# Reading an antibody interface on CD209 antigen-like protein E

The binder covers a patch built from a lysine-bearing loop, the strands on either side of it, part of a helix and a few neighbouring loops. This surface belongs to CD209 antigen-like protein E from Percomorphaceae fish, and the binder is an antibody Fv.

Target: MSCYFKSTERKIWPESKADCQSRGANLVIINNKEEQEFIELNMRGESWIGLTASYKSKTGEHEWEWMDGSPLTEAFWAPGQQDPVHGFSAVCCEIKGKWTRSQSSISKTWICEKLFLTDDIRKIKISE

Starting design: VH: EVQLLESGGGLVQPGGSLRLSCAASGFTLKNAAVMWVRQAPGKGLEWVSSISKYKGRIFYADTVKGRFTISRDNSKNTLYLQMNSLRAEDTAVYYCARWGDDDDDDTEYWGQGTLVTVSS VL: QSALTQPASVSGSPGQSITISCTGTSSVLGEHNYASWYQQHPGKAPKLMIYDNNNRASGVSNRFSGSKSGNTASLTISGLQAEDEADYYCSSVGSDNKEVFGTGTKVTVL

Predicted complex (target, then binder):
């Protein structure tokens, strides 16, 4: 069960990550279509999510990686956006609810996700 | 057993050329992330060049770019470093290194090194 | 002159924990740059201990752990043993896709 928070402020990706973590949360991890559709419906805009291009020593290549270290599996990229590029992170949901990539040094709103042990339906919180 | 063996080191005059080889046994070099790293006597490690696993992208240290060429011959299972316009500061033990073949293998394999001495 | 700076030496007694720091700029050890750690005994090739900040290479004891915070990577050796006496190097791939090794740290077990 997850609770979501969308910022009203704008920060670069690393600062957005740190803000989520200071609240006991992480930048949102979108693992399936149902979660993507929930974010699309409830958190429209150009916001950082918890997916970033990370250099991997084993391959010498950049790969998309979620905040929890898990690899990208099911993805919702806008056309032409799926290639990992150094210094880029993923943004949702600017283009028809699809992911785009942007330089992590650009300030955007962001979406945090916090996991709770509860039977409650998903909740959205918008605050400072 | 997985092994890497460097060869081709030796004494060379400034301005000269050498080609280092790194022969792999017990695995294939094809589509592996590979690199050359050198260490001057009594000094620390210095990365020289690398080839990435999937896209085969090649990178060089600024100190060697334009003079050194990394290459791979899959038919001989061998990594090469062609070194041209050698300078005294290129004197070092040269190591090759390579990651294991599959996703379960978190080992980076290193050879024992080959000494290159650039001296007049 | 390396873009990754380490202390020249660190020492500890058997059974203690020690930490080696590795500091760089944001272009070399920032958010999108991952640190590795190598151990080198005299006359031997380097051995990869930690990659991608905190992953232990195969066969590396869990006494070795890595972390990164800000522009600083750290290698911690717990339960220090005589065989841990060696030179230790951090490395990373910078935003220019070039690898850099740190200045190196000699670990002495007292």
């Amino acid at each position: 069960m997850s609770c979501y928070f969308k910022s009203t402020e704008r920060k670069i990706w690393p600062e957005s990550k740190a803000d989520c973590q200071s609240r006991g949360a992480n930048l949102v991890i979108i693992n399936n279509k149902e979660e993507q559709e929930f974010i699309e419906l409830n958190m429209r805009g150009e916001s950082w999510i918890g997916l970033t291009a990370s250099y991997k020593s084993k391959t010498g290549e950049h790969e998309w990686e979620w905040m929890d270290g898990s690899p990208l599996t099911e993805a919702f990229w806008a056309p032409g956006q799926q290639d990992p590029v150094h210094g880029f992170s993923a943004v949702c949901c600017e283009i028809k609810g699809k992911w785009t990539r942007s330089q992590s040094s650009i300030s955007k709103t962001w979406i945090c996700e916090k996991l709770f042990l509860t039977d409650d339906i998903r909740k959205i919180k918008i605050s400072e | 057993e997985v092994q890497l063996l460097e060869s081709g080191g030796g004494l060379v005059q400034p301005g000269g050329s050498l080609r280092l080889s790194c022969a792999a046994s017990g695995f294939t070099l094809k589509n592996a992330a590979v690199m050359w790293v050198r260490q001057a006597p009594g000094k620390g490690l210095e990365w020289v060049s690398s080839i990435s696993k999937y896209k085969g992208r090649i990178f060089y240290a600024d100190t060697v770019k334009g003079r050194f060429t990394i290459s791979r011959d899959n038919s001989k299972n061998t990594l090469y470093l062609q070194m041209n316009s050698l300078r005294a500061e290129d004197t070092a033990v040269y190591y090759c290194a390579r990651w294991g073949d599959d996703d379960d293998d978190d080992t980076e394999y290193w050879g024992q090194g080959t000494l290159v001495t650039v001296s007049s | 002159q390396s873009a990754l700076t380490q202390p020249a030496s660190v020492s500890g007694s058997p059974g203690q924990s020690i930490t080696i720091s590795c500091t760089g700029t944001s272009s070399v050890l920032g958010e999108h740059n991952y640190a590795s750690w190598y151990q080198q005994h005299p006359g031997k090739a380097p051995k990869l201990m930690i990659y991608d900040n905190n992953n232990r290479a195969s066969g590396v004891s869990n006494r070795f752990s890595g972390s990164k915070s800000g522009n600083t990577a750290s290698l911690t050796i717990s339960g220090l043993q005589a065989e841990d006496e060696a030179d230790y190097y951090c490395s990373s791939v910078g935003s220019d896709n070039k690898e850099v090794f740190g200045t190196g740290t000699k670990v002495t077990v007292l």

Structures and outcomes here are all computed rather than measured, so every statement about binding is a prediction drawn from a modelled interface. Numbering is sequential along each chain, with no antibody scheme applied. Each mutant is made from, and compared with, the best design so far, called the baseline.

## The lysine loop and the helix

The first mutant is heavy W99Y, in CDR-H3, and it ranks lower. The tryptophan lies against target S57 and K58 and hydrogen-bonds to the S57 backbone. With tyrosine there is no reliable pose, perhaps because its smaller ring and differently placed donor cannot do both jobs.

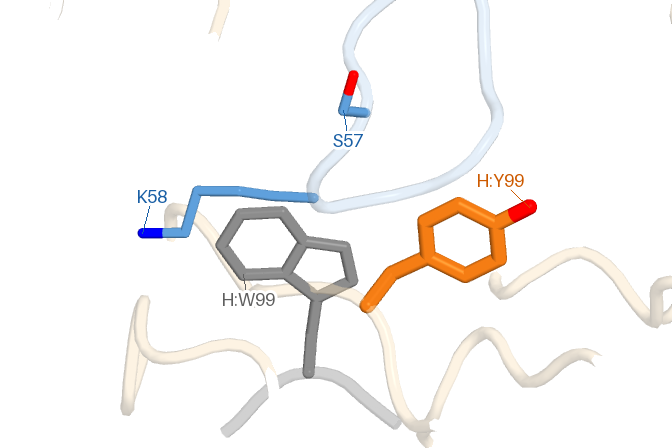
Heavy W99Y overlaid on the earlier pose near target S57 and K58, with the old side chain gray, the new one orange and the target blue. Here and below, any dashes link polar atoms that lie close in one sampled model; some don't hold up in repeat predictions, and the text doesn't count them.

For light E31F, in CDR-L1, the predicted effect is negative. The glutamate rests on W13 and P14 of the target helix and forms a salt bridge with K17. Phenylalanine cannot pair with that charge, which may be why this mutant finds no dependable placement.

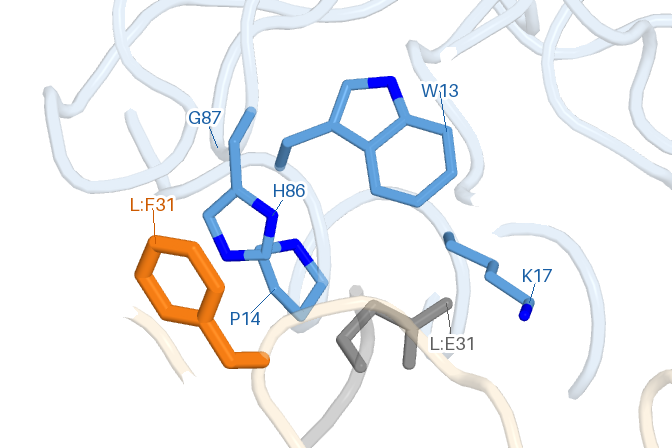
Light E31F overlaid on the earlier pose near target W13, P14 and K17.

Heavy S52H, in CDR-H2, ranks below the baseline. The serine sits against target G60 and E61 and hydrogen-bonds to E61. The model cannot place the histidine mutant with confidence, suggesting that a ring is too bulky here.

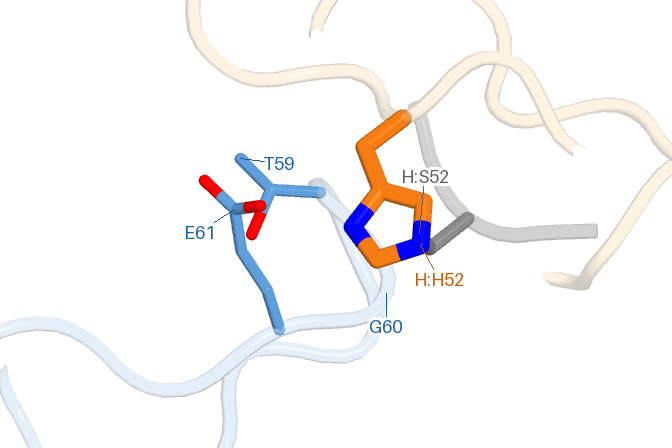
Heavy S52H beside target T59, G60 and E61.

## CDR-L1 and the heavy-chain loops

Heavy A32P with light E31F, H32F and S95E ranks higher and becomes the baseline. Heavy position 32 has no steady target contact before or after. Light F31 gives up the helix contacts, light F32 loses the histidine's hydrogen bonds to target T52 and S104, and light E95 only grazes target H86.

The pose moves: light N97 now bonds to target H62 and the G60 backbone, and light Y34 meets target Y55, while heavy Y54 lets go of target E61 and light Y34 of target E65. No single edit can take the credit, but E31F, unfavourable alone, is tolerated in this company.

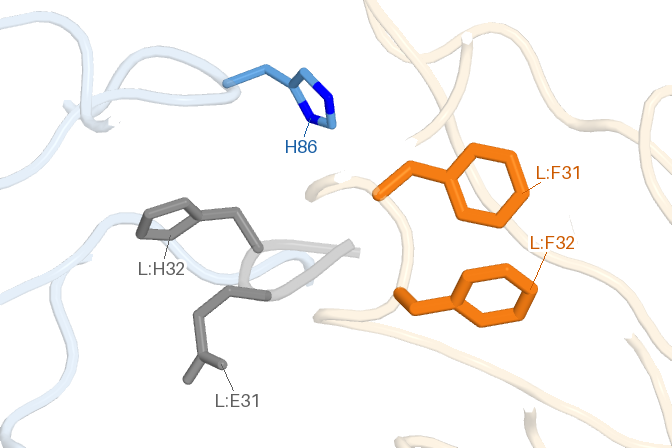
Light H32F and E31F near target H86, with the old binder overlaid on the new pose.

Combining heavy A33P and G56S with the light reversions F31E and E95S has a strongly negative predicted effect. Heavy A33 contacts target T59, heavy G56 skims target E61, and the light positions contribute little direct contact. No reliable pose remains. Adding proline or removing glycine could strain these loops, though the causes cannot be separated.

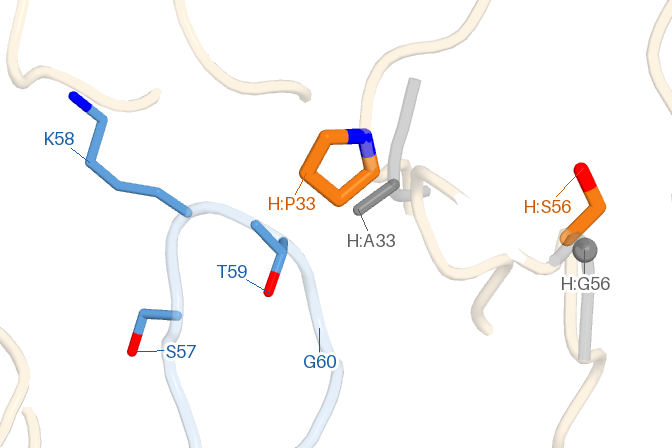
Heavy A33P and G56S beside target residues S57 to G60.

Heavy S52V ranks far lower, with no trustworthy pose. Valine is branched and lacks the hydroxyl that bonds to target E61. Taken with the histidine result, this suggests a need for a side chain that is both small and polar.

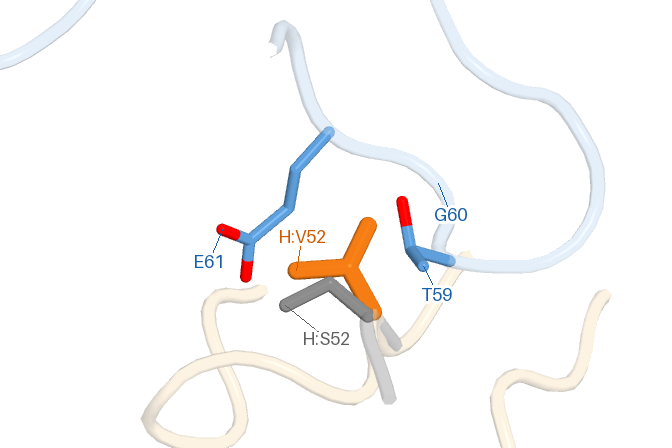
Heavy S52V overlaid on the earlier pose near target T59, G60 and E61.

The predicted effect of light Y34I is positive, and the edit is carried forward. Tyrosine touches target Y55 and S57, whereas isoleucine keeps only Y55. Heavy Y54 regains target E61, while hydrogen bonds from heavy D103 to target K58 and from light N97 to target H62 disappear. A compact nonpolar group may simply fit better against the Y55 ring.

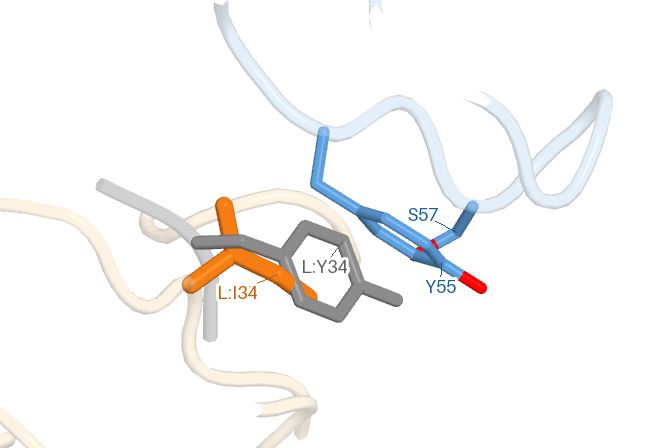
Light Y34I beside target Y55 and S57.

## Around target S57 and the helix

Heavy K55H with light S36Q and D52Q ranks far below the new baseline and yields no convincing pose. Heavy K55 holds target E61, partly through a backbone hydrogen bond, and light S36 brushes target S57. Light D52, in CDR-L2, bonds to both the side chain and backbone of S57. Longer glutamines may crowd that serine.

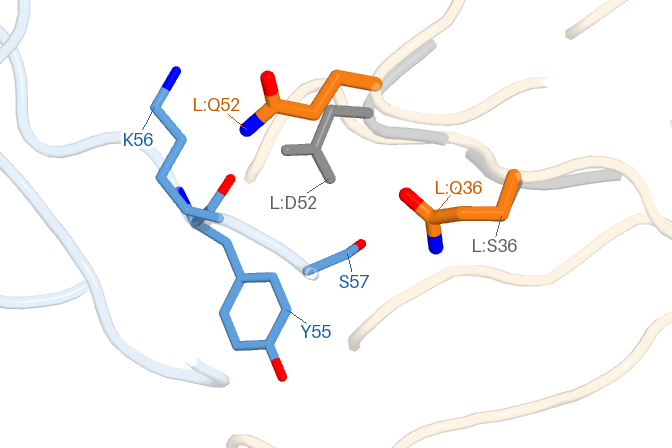
Light D52Q and S36Q overlaid on the earlier pose near target Y55, K56 and S57.

The predicted effect is strongly negative for heavy S52H and D106E with light D52H and V93M. These replace, respectively, partners of target E61, K58 (a salt bridge), S57 and Y55, and the complex cannot be placed reliably. Every new side chain is larger, and S52H is already unfavourable alone, so little can be said of the others.

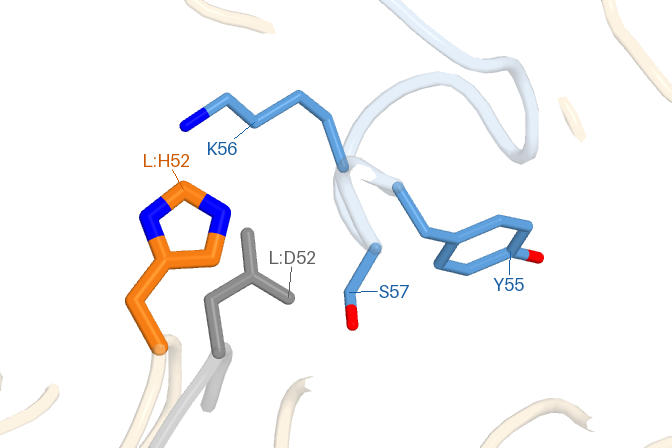
Light D52H overlaid on the earlier pose near target Y55, K56 and S57.

Light F31K, S36G and G94R together rank much lower. In the current baseline, light F31 lies on target W13 and P14, and lysine keeps only P14. Faint contacts from light 36 to target S57 and light 94 to target H86 vanish, although heavy D103 recovers its bond to target K58. Losing the tryptophan contact and bringing positive charge near target K17 are plausible costs.

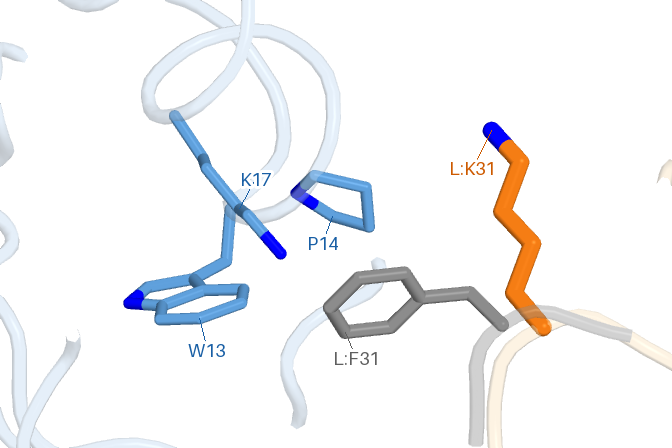
Light F31K beside target W13, P14 and K17.

A mutant carrying light F31W, Y51Q and D52E also ranks far lower, without a credible pose. It enlarges the ring on the target helix, removes a framework aromatic from target K58 and lengthens the acid at target S57. Keeping a charge may not be enough when hydrogen bonds depend on reach.

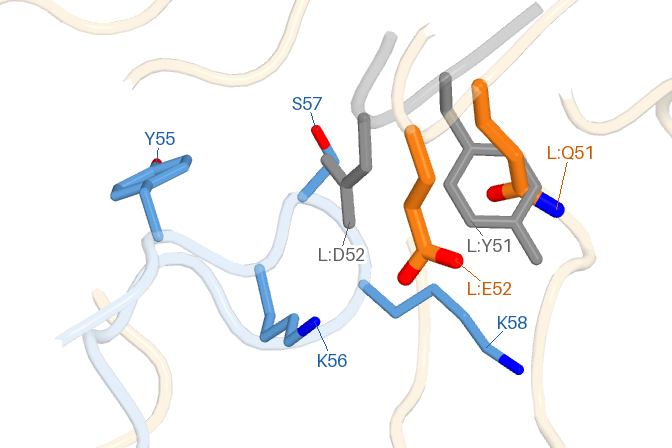
Light D52E and Y51Q overlaid on the earlier pose near target residues Y55 to K58.

## The lysine loop and target H86

Heavy A33F and Y54K with light D96I rank higher, giving the next baseline. Where the alanine in CDR-H1 touches only target T59, phenylalanine spreads across S57, K58, T59 and G60. Heavy K54 loses the tyrosine's hold on target T59 and E61, and light I96 newly grazes target H86 and G87.

Elsewhere, heavy R57 forms a salt bridge with target E61, heavy F59 meets target H86, and heavy D103 bonds to target K58, while heavy K55 loses its backbone bond to E61. Broader coverage of the loop is an attractive explanation, but A33F is never tested alone.

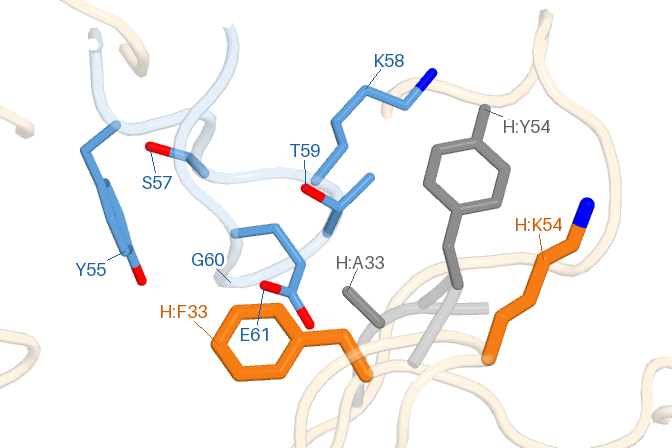
Heavy A33F and Y54K beside target Y55 and residues S57 to E61.

With heavy F59L and D102F plus light F31I, the predicted effect is negative. Heavy L59 keeps only a faint contact with target H86, and heavy 102 skims target K58 either way. Light F31, now against target W13, K17 and T52, gives way to an isoleucine on W13 and P14. New H86 contacts from heavy R57 and light N97 apparently do not make up for the lost rings.

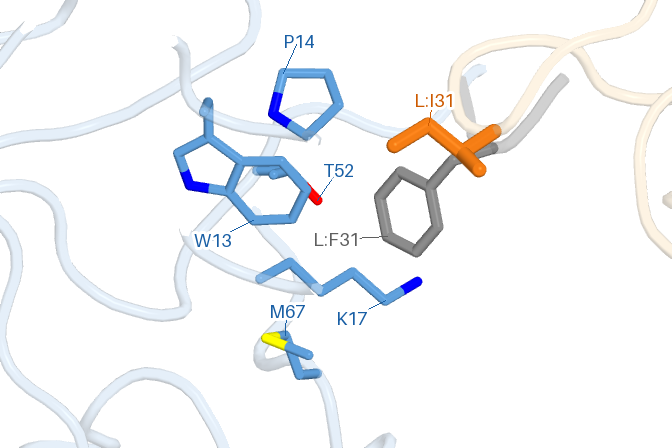
Light F31I beside target W13, P14, K17, T52 and M67.

## Polar contacts and CDR-L3

Light I34T, S36Y, D52E and I96V rank far lower as a set, and no secure pose emerges. Threonine puts a polar group at the contact with target Y55, and valine trims a marginal contact with target H86 and G87. Tyrosine and glutamate both add bulk near target S57, again hinting at limited room.

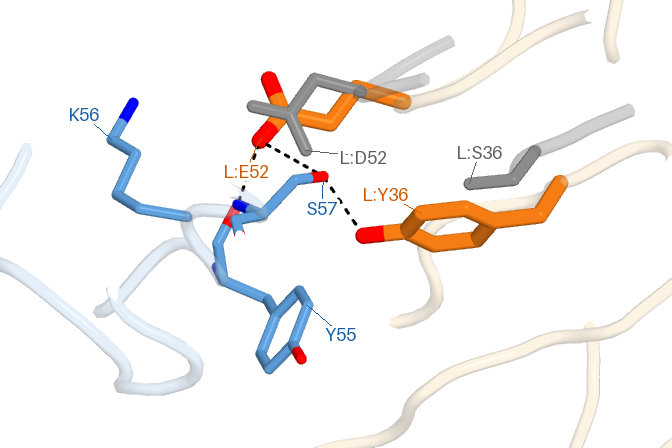
Light D52E and S36Y beside target Y55, K56 and S57.

For heavy S52A, W99F and D105R with light G94D, the predicted effect is large and negative, leaving the pose uncertain. Alanine cannot donate to target E61, nor phenylalanine to the target S57 backbone. Arginine brings like charge near target K58, and aspartate replaces a glycine whose backbone now bonds to target H62. Any of these could matter.

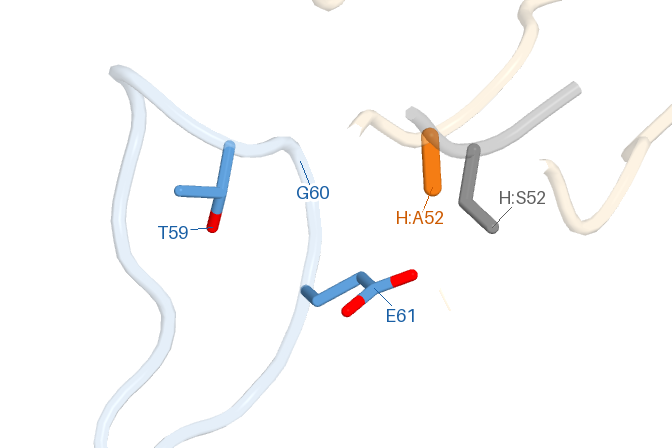
Heavy S52A beside target T59, G60 and E61.

Heavy D105H with light F31L, D52K and E95D ranks much lower, again with no settled pose. The edits remove an acid near target K58, take the ring off the target helix and reverse the charge at target S57. They also shorten light E95, which in this baseline hydrogen-bonds to target S89, S104 and the G87 backbone. Aspartate may not reach those serines.

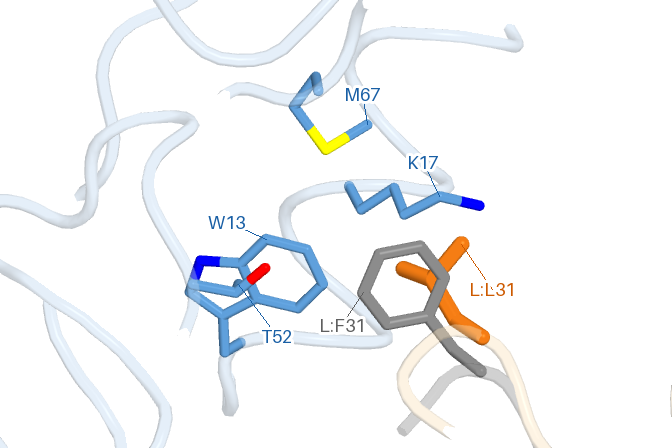
Light F31L overlaid on the earlier pose near target W13, K17, T52 and M67.

Light I96S, in CDR-L3, ranks lower. Serine loses the isoleucine's faint contact with target H86 and G87, and the pose changes. Light F31 leaves target W13 and K17 for H86, heavy F59 leaves H86, and light F32 meets target Y55 and H62. The isoleucine may steady the binder's orientation, since its own contacts explain little.

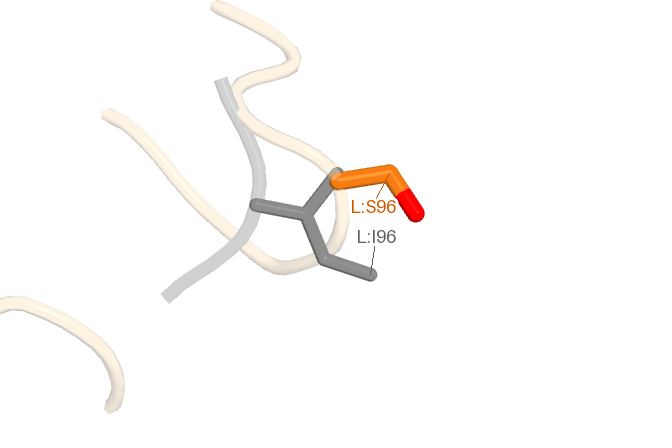
Light I96S, with the old binder overlaid on the new pose and no target residue near enough to draw.

## What the target wants

The best design carries heavy A32P, A33F and Y54K and light E31F, H32F, Y34I, S95E and D96I. It ranks far higher than the start, and its interface is predicted with confidence.

Final design: VH: EVQLLESGGGLVQPGGSLRLSCAASGFTLKNPFVMWVRQAPGKGLEWVSSISKKKGRIFYADTVKGRFTISRDNSKNTLYLQMNSLRAEDTAVYYCARWGDDDDDDTEYWGQGTLVTVSS VL: QSALTQPASVSGSPGQSITISCTGTSSVLGFFNIASWYQQHPGKAPKLMIYDNNNRASGVSNRFSGSKSGNTASLTISGLQAEDEADYYCSSVGEINKEVFGTGTKVTVL

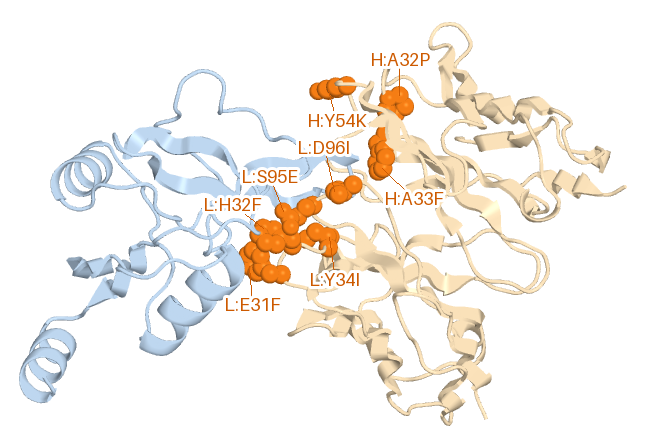
The final complex, with the target pale blue, the binder pale orange and the side chains that differ from the start as orange spheres.

The predictions favor aromatic cover for the target loop from S57 to G60, supplied by heavy F33 and W99 and light Y51. They pair this with well-placed polar groups: light D52 at target S57, heavy D106 at target K58, and heavy S52 and R57 at target E61.

Beyond that loop, the favored design puts light F31 and F32 on target W13, compact nonpolar light I34 and V93 on target Y55, and heavy F59 on target H86, with light I96 nearby. Light E95 reaches target S89 and S104, and light N97 bonds to target G60 and H62.

Single edits argue against histidine or valine at heavy 52, tyrosine at heavy 99 and serine at light 96. Replacing light D52 or enlarging light S36 also looks risky, though that evidence comes only from combined edits. Overall, the predictions favor broad nonpolar contact around short polar side chains that keep their length and position.